The target was a DUF159 family protein from Brevundimonas sp.

Target sequence: MLRNGGDALRGWADARCLIPADGFYEFTDAEPGQKRKTKWRFTMTGKDWFWIAGIVKDGAWAMLTTEPGSDIAPYHDRQIVVLDQARGVGWLDLRRPQRELLVSSPAGRFNVEKAFP

Starting minibinder sequence: MKKEKVYILDEKGNILEFEIDEDNKVRVAISLDDHEDKIEEYEGIEVRFLKNLDKIEEFLKKYR

Predicted starting complex, target first:
Amino acid sequence: MLRNGGDALRGWADARCLIPADGFYEFTDAEPGQKRKTKWRFTMTGKDWFWIAGIVKDGAWAMLTTEPGSDIAPYHDRQIVVLDQARGVGWLDLRRPQRELLVSSPAGRFNVEKAFP
Amino acid sequence: MKKEKVYILDEKGNILEFEIDEDNKVRVAISLDDHEDKIEEYEGIEVRFLKNLDKIEEFLKKYR
Repeated sequence: MLRNGGDALRGWADARCLIPADGFYEFTDAEPGQKRKTKWRFTMTGKDWFWIAGIVKDGAWAMLTTEPGSDIAPYHDRQIVVLDQARGVGWLDLRRPQRELLVSSPAGRFNVEKAFP
Repeated sequence: MKKEKVYILDEKGNILEFEIDEDNKVRVAISLDDHEDKIEEYEGIEVRFLKNLDKIEEFLKKYR
């Protein structure tokens, strides 16, 4: 079980993977008169899909997070690590330190729009 | 209930296939450099995973 807090994930430092996606959603407090949270859709500006940096081992996987960039910060206090298609393969090169790639996204990387209401 | 498929590219170039439940809980790690990497649930995120395997394979042909 990967969800046990406090446990070290031994051997996961070399278990890098890329998880392909074309969007994600964040949620903020419901607007006046609404019961459901406001839903925001994020897509990468100018690209139809992107990589998410992750780890995978023994049938389990997780996505990596970092501090939110300016596009994400108004919506959540963490962001998934999104890499464009060409640069994402660098995450799979185990010689590269994770801090070079596990960075917040630059301003303007994401297009955001309200999906609900 | 339907389970969602996730395709993942590992460091050896393999495309792995996983299933996730509709609960859509996404697991995250904060950092691999901390030596205490922890898996936590990221509340309030949904991810639209790319399910078109052909797009992934086209990409790999370009960047081999």

All structures and outcomes below were computed rather than measured, and real binding may differ.

## Step 1

The binder swaps Ile39→Glu/Lys55→Met replaced a loop residue resting on target Leu2 and Leu9 and a helix residue salt-bridged to target Asp48. Compared with the parent (the best design so far, here the starting one), they produced equivalent predicted binding and were not kept. Glu39 only grazed the target, while Met55 met target Trp49, perhaps offsetting the losses.

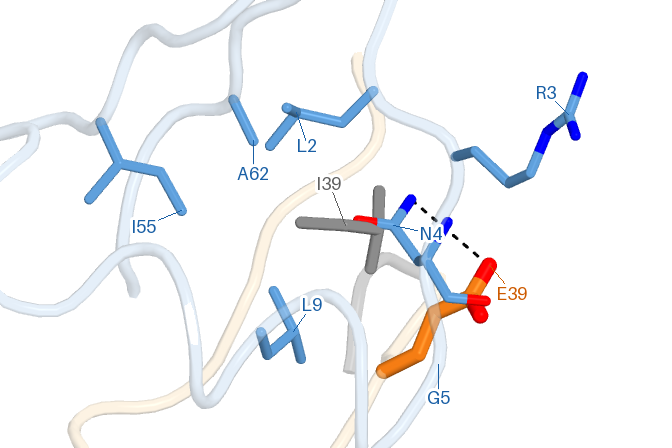
Ile39→Glu, with the old side chain gray, the new one orange, and target residues including Leu2, Asn4 and Leu9 blue. The close-ups each come from a single predicted structure, whose polar contacts are dashed; only those that persist from model to model count as bonds in the text.

## Step 2

Glu11→Lys/Ile30→Val/His35→Ala altered Glu11, backbone-paired with target Arg16; Ile30, which brushed target Thr65; and His35, which had no steady contact. Once these were introduced, the modelled binder became neither tighter nor weaker, and the parent stayed. Lys11 traded its backbone pairing for a salt bridge to target Asp14, and Val30 engaged target Leu64 and Thr65, so gains and losses may have balanced.

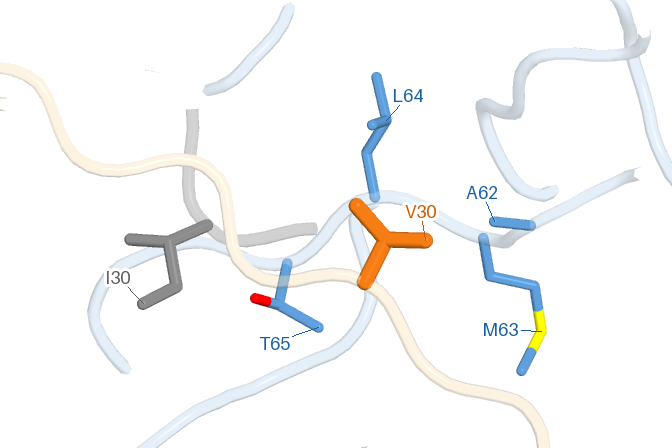
Ile30→Val beside target Leu64 and Thr65, with the old binder laid onto the new pose.

## Step 3

Ser31→Tyr/Glu36→Ile replaced two binder residues that lacked lasting target contacts. Our calculations indicated that the pair favored complex formation, and this variant became the parent.

Tyr31 hydrogen-bonded through its backbone to target Thr65 and Arg78, lay against target Gln98 and Leu102, and bonded to the backbone of target Arg99. Ile36 settled against target Ala13, Leu64 and Gln98. An aromatic ring and a branched nonpolar side chain probably buried surface that serine and glutamate had left unused, although their contributions were not separated.

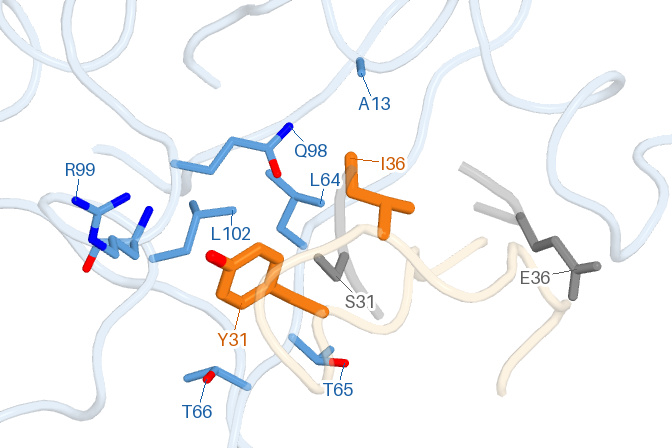
Ser31→Tyr/Glu36→Ile with target Ala13, Leu64, Thr65, Gln98, Arg99 and Leu102.

## Step 4

Ile8→Val/Phe49→Tyr changed two strand residues that both touched target Ile19 and Trp61; Ile8 also reached target Cys17, and Phe49 target Met63. The pair was a large predicted loss for binding and was discarded. The variant could not be placed reliably on the target. Shortening residue 8 may have loosened a hydrophobic cluster, but this step could not distinguish that from an effect of the added hydroxyl.

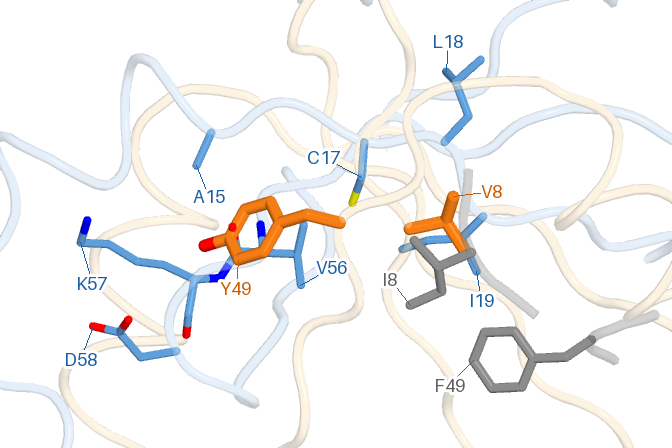
Ile8→Val/Phe49→Tyr laid onto the parent's pose, with target Cys17, Leu18, Ile19 and Val56.

## Step 5

Ile36→Asn/Phe59→Met replaced the loop residue lying on target Ala13, Leu64 and Gln98 and the helix residue lying on target Trp49, Trp51, Gln85 and Val89. Carrying both, the binder was impaired in predicted binding, and the parent was retained. Asn36 made no stable contact, and Met59 kept only target Trp49. Reduced nonpolar burial at either site could explain the result.

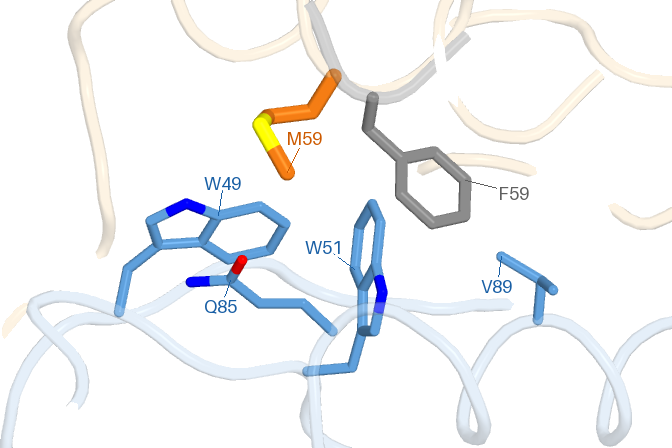
Phe59→Met with target Trp49, Trp51, Gln85 and Val89.

## Step 6

Glu11→Leu/Gly44→Tyr affected two binder loops, where Glu11 paired with the backbone of target Arg16 and touched target Leu92, and Gly44 skimmed target Tyr25 to Phe27. For this variant, the computed strength of binding persisted, and the parent stood. Leu11 contacted target Arg16, Leu92 and Leu94 without the backbone pairing, while Tyr44 hardly reached target Phe27. Contacts lost at target His76 and Ile80 may have cancelled any benefit.

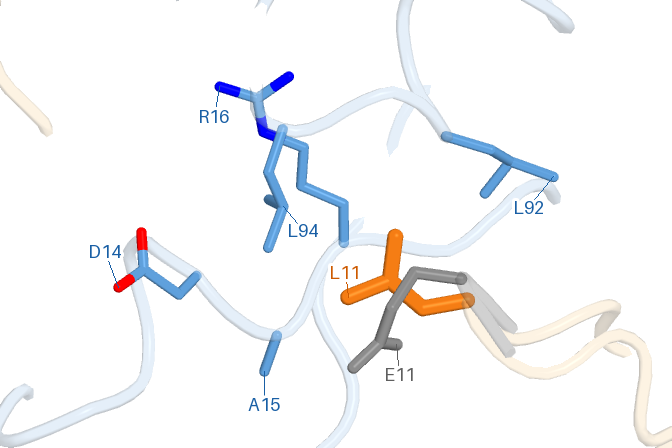
Glu11→Leu with target Arg16, Leu92 and Leu94.

## Step 7

Ile30→Val/Phe59→Tyr modified a residue lightly touching target Thr65 and Arg78 and the ring seated among target Trp49, Trp51, Gln85 and Val89. Relative to the parent, the swaps produced equivalent modelled binding and were not adopted. Tyr59 retained both tryptophan contacts and hydrogen-bonded to the target backbone at Gln85 and Val89, suggesting that this site accepted either aromatic ring.

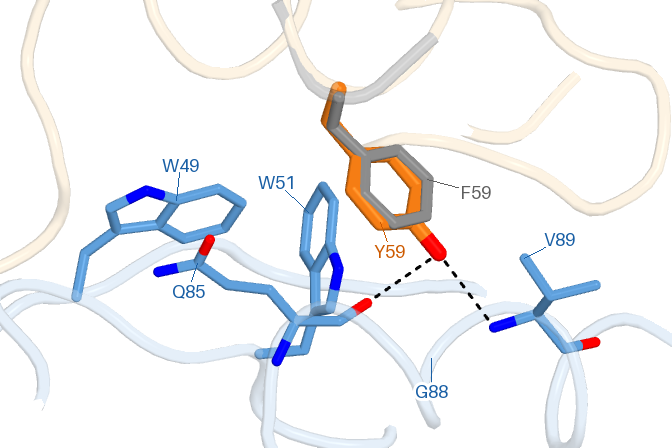
Phe59→Tyr with target Trp49, Trp51, Gln85 and Val89.

## Step 8

Asp34→Thr/Ile56→Met replaced a loop residue at the fringe of target Gln98 and Arg99 and a helix residue against target Pro20 and Trp51. Once they were introduced, the design became a much weaker binder in the prediction and was dropped. No dependable pose emerged, so contacts could not explain the loss. The longer, unbranched methionine may have fitted poorly, or threonine may have reshaped the loop.

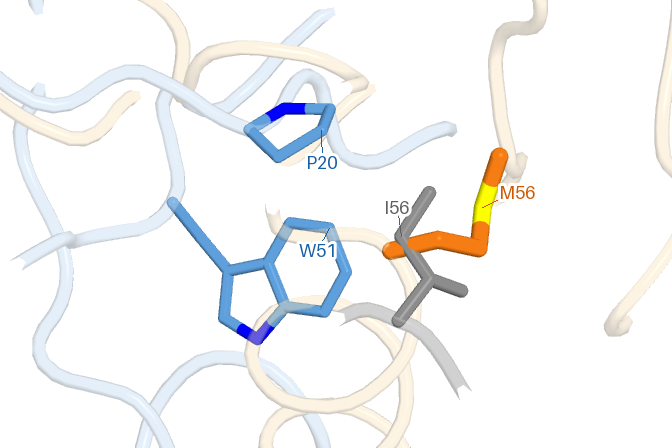
Ile56→Met laid onto the parent's pose, beside target Pro20 and Trp51.

## Step 9

Glu11→Tyr/Ile30→Asn revisited the loop residue contacting target Arg16 and Leu92 and the strand residue grazing target Thr65 and Arg78. Our calculations indicated that these swaps favored complex formation, and both were carried forward.

Tyr11 covered target Asp14, Leu92 and Leu94 and hydrogen-bonded to that aspartate. Unlike lysine or leucine, it also preserved the backbone pairing with target Arg16. Asn30 hydrogen-bonded to target Thr65, and binder Asp34 gained hydrogen bonds to target Gln98. Broader coverage at position 11 and a polar partner for the threonine plausibly outweighed some packing lost elsewhere.

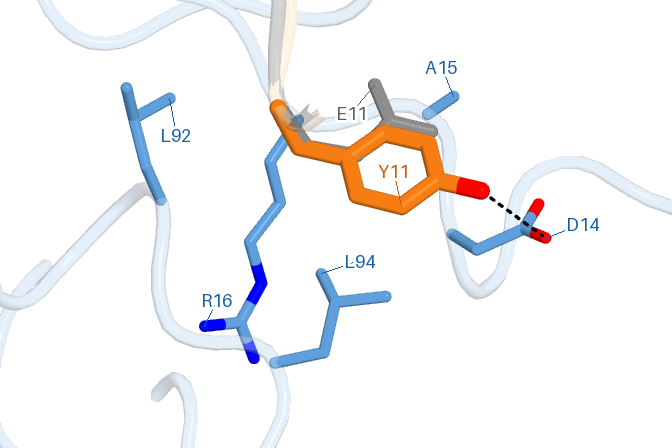
Glu11→Tyr with target Asp14, Arg16, Leu92 and Leu94.

## Step 10

Arg27→Leu/Val47→Ile/Phe49→Tyr altered the binder's third and fourth strands. Arg27 had touched target Ala62 and bonded to the target backbone at Trp61 and Met63; Val47 and Phe49 had touched target Met63, and Phe49 also target Ile19. Carrying these swaps, the binder was improved in predicted binding and became the parent.

Leu27 kept the contact with target Ala62 and the backbone pairing with target Met63. Ile47 additionally reached target Ile52, and Tyr49 target Trp61. Fuller packing of this hydrophobic patch was a likely cause, though no swap was isolated. The tolerance of Tyr49 here pointed toward Val8 as the liability in step 4.

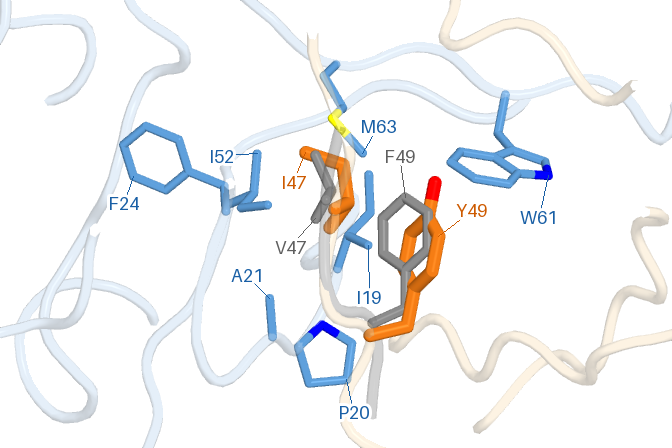
Val47→Ile/Phe49→Tyr with target Ile19, Ile52, Trp61 and Met63.

## Step 11

Leu27→Lys/His35→Glu replaced the strand residue alongside target Ala62 and Met63 and a loop residue just reaching target Gln98. For this variant, the predicted strength of binding shrank, and neither swap was kept. Lys27 preserved the leucine's contacts, Glu35 bonded to the backbone of target Gly5, and binder Tyr11 left target Leu94. These changes did not clearly explain the decline.

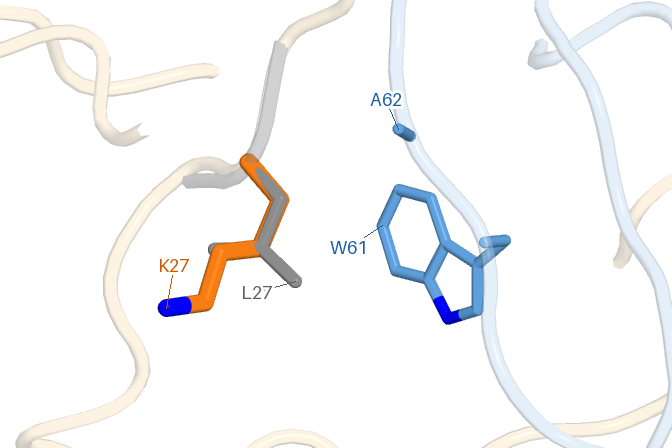
Leu27→Lys with target Trp61 and Ala62.

## Step 12

Leu27→Pro/Ile45→Leu changed the residue backbone-paired with target Met63 and a loop residue resting on target Glu26 and Ile80. Compared with the parent, the pair produced far looser computed binding and was rejected. Pro27 touched only target Trp61, and Leu45 shifted to target Phe24. Proline lacks an amide hydrogen, which probably broke the strand pairing, and the displaced leucine may have added to the cost.

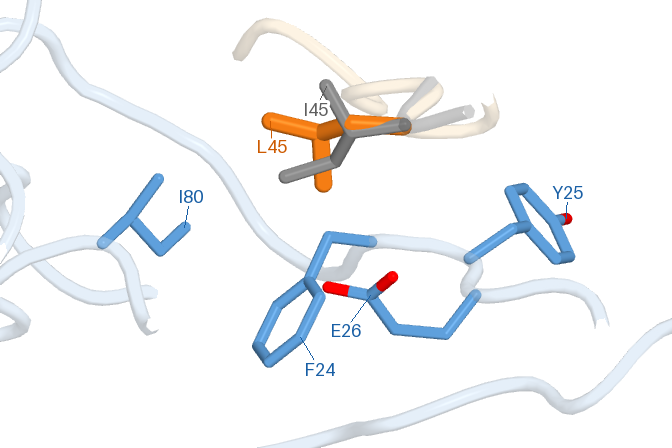
Ile45→Leu with target Phe24, Glu26 and Ile80.

## Step 13

In Glu4→Ile/Glu43→Pro/Arg48→Ile, the first residue had no steady contact and the second grazed target His76. Arg48 was backbone-paired with target Asp22 and Gly23 and salt-bridged to that aspartate, despite the nearby positive charge of target Arg41. The combination was a large predicted loss for binding and was abandoned. No reliable complex was obtained; removal of the salt bridge or a loop constrained by proline may have been responsible.

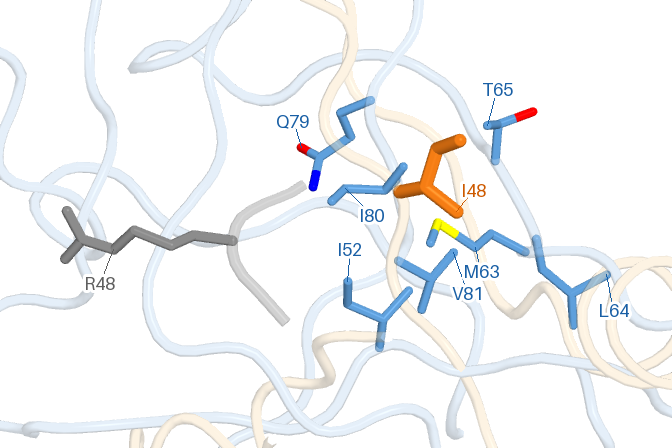
Arg48→Ile laid onto the parent's pose, with target Ile52, Met63 and Ile80.

## Step 14

Ile8→Val/Leu27→Lys/Ile45→Leu altered the residues contacting, respectively, target Cys17, Ile19 and Trp61; target Ala62 and Met63; and target Glu26 and Ile80. Carrying them, the binder was severely impaired in modelled binding, and the parent remained. Its position on the target was uncertain. Each swap had already appeared in an unfavorable variant, so several defects may have combined.

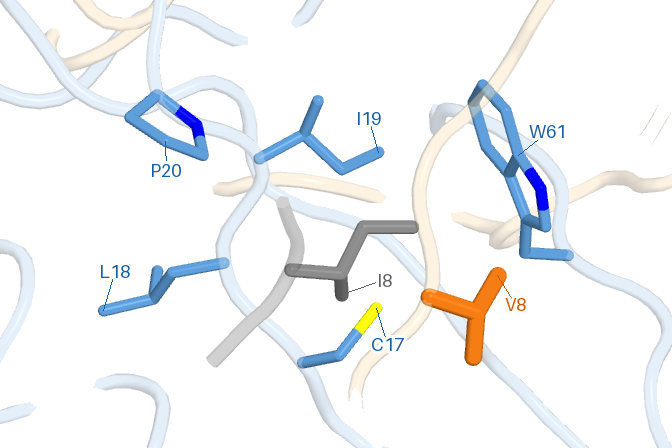
Ile8→Val laid onto the parent's pose, with target Cys17, Ile19 and Trp61.

## Step 15

Tyr42→Arg/Arg48→Ile removed the arginine bridged to target Asp22 and a loop tyrosine that lay on target Thr65 and His76 and hydrogen-bonded to target Glu26, His76 and Arg78. For this variant, the expected strength of binding shrank sharply, and it was set aside. No trustworthy pose was found. The recurrence of Ile48 cast suspicion on it, although losing the tyrosine's polar network could also have mattered.

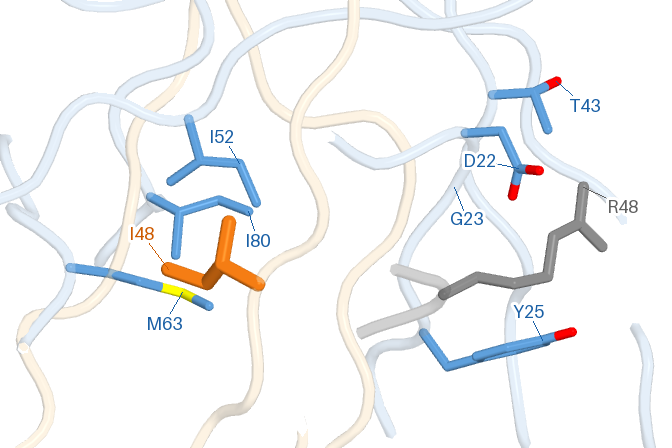
Arg48→Ile laid onto the parent's pose, with target Asp22, Gly23 and Tyr25.

## Step 16

Glu22→Lys/Leu27→Lys/Ile45→Leu changed a binder loop residue without a stable partner, along with those lying on target Ala62 and on target Glu26 and Ile80. Once these were introduced, the design became a far weaker predicted binder and was not retained. It could not be positioned with confidence. Lys27 and Leu45 were shared with step 14, suggesting that this pair was poorly tolerated even with Ile8 intact.

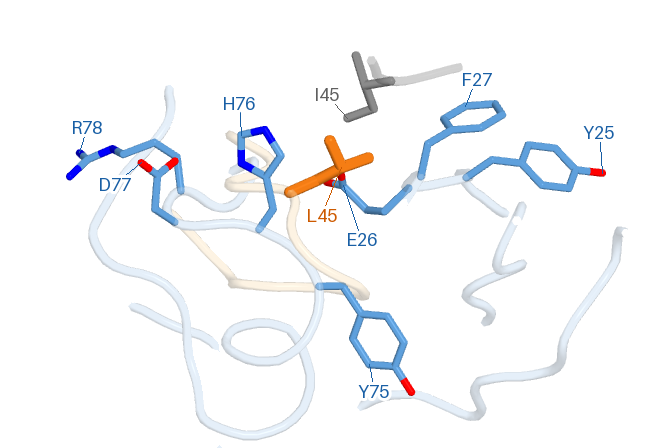
Ile45→Leu laid onto the parent's pose, with target Tyr25, Glu26 and His76.

## Step 17

Glu43→Ser/Ile45→Thr replaced loop residues that brushed target His76 and leaned on target Glu26 and Ile80, respectively. Our calculations indicated that the pair disfavored complex formation, so the parent was kept. Ser43 bonded through its backbone to target His76. Thr45 hydrogen-bonded to target Glu26 but left target Ile80, and binder Tyr42 lost its own bond to that glutamate. The new polar contacts apparently did not repay these losses.

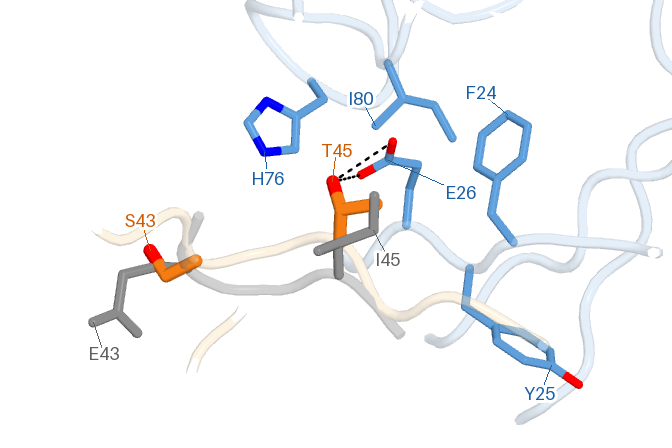
Glu43→Ser/Ile45→Thr with target Glu26, His76 and Ile80.

## Step 18

Leu9→Lys/Asp10→Glu changed the binder's first strand, where Leu9 was backbone-paired with target Leu18 and nestled among target Leu18, Trp51 and Leu92, and Asp10 skirted target Arg16, Cys17 and Leu92. The pair was a large computed loss for binding and was discarded. The variant had no well-defined pose, plausibly because a charged lysine was costly to bury among nonpolar side chains.

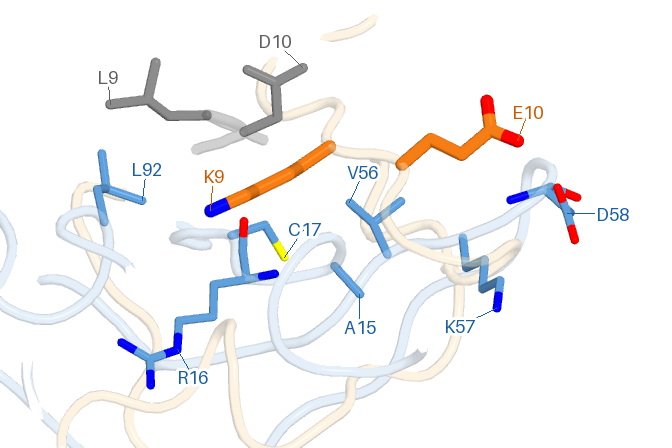
Leu9→Lys/Asp10→Glu laid onto the parent's pose, with target Arg16, Cys17 and Leu92.

## Step 19

Val6→Met/Arg48→Tyr/Phe59→Met replaced the valine on target Trp61, the arginine at target Asp22 and Gly23, and the ring among target Trp49, Trp51, Gln85 and Val89. Carrying these, the binder was impaired in predicted binding, and the parent stood. Met6 kept the valine's contact. Tyr48 preserved the backbone pairing and touched target Tyr25 but offered no salt bridge, while Met59 lost target Trp51 and Val89. Either loss could have contributed.

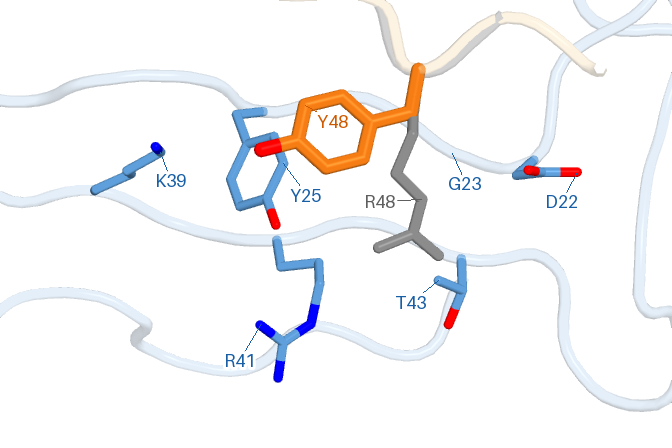
Arg48→Tyr with target Asp22, Gly23, Tyr25 and Arg41.

## Final design and preferences of the target

The best design was that of step 10, carrying Glu11→Tyr/Arg27→Leu/Ile30→Asn/Ser31→Tyr/Glu36→Ile/Val47→Ile/Phe49→Tyr. It was predicted to bind far better than the starting design, with a confidently modelled interface.

Final sequence: MKKEKVYILDYKGNILEFEIDEDNKVLVANYLDDHIDKIEEYEGIEIRYLKNLDKIEEFLKKYR

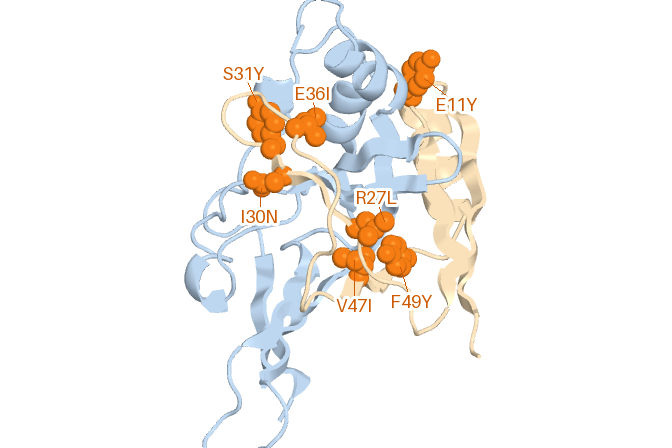
The final complex, with the target pale blue, the binder pale orange, and side chains differing from the start as orange spheres.

The predictions favored a binder that paired its backbone with the target's at Arg16 to Tyr25 and at Met63 and Thr65, and filled the adjoining hydrophobic surfaces. Binder Ile8, Ile47 and Tyr49 covered the patch formed by target Ile19, Ile52, Trp61 and Met63, while binder Leu9 and an aromatic residue 59 met target Trp51. Improvements came with tyrosines at binder positions 11 and 31, a hydrogen-bonding residue at 30, and nonpolar residues at 27 and 36. The favored designs also kept binder Tyr42 near target His76, Ile56 on target Pro20, and Arg48 bridged to target Asp22.

Because swaps were always combined, individual liabilities remained inferences. The predictions disfavored variants with lysine at binder position 9, proline or lysine at 27, methionine at 59, or isoleucine or tyrosine at 48. Ile8→Val and Ile45→Leu appeared only in strongly disfavored variants, suggesting that this target required the shape of isoleucine at those binder positions as well as its hydrophobicity.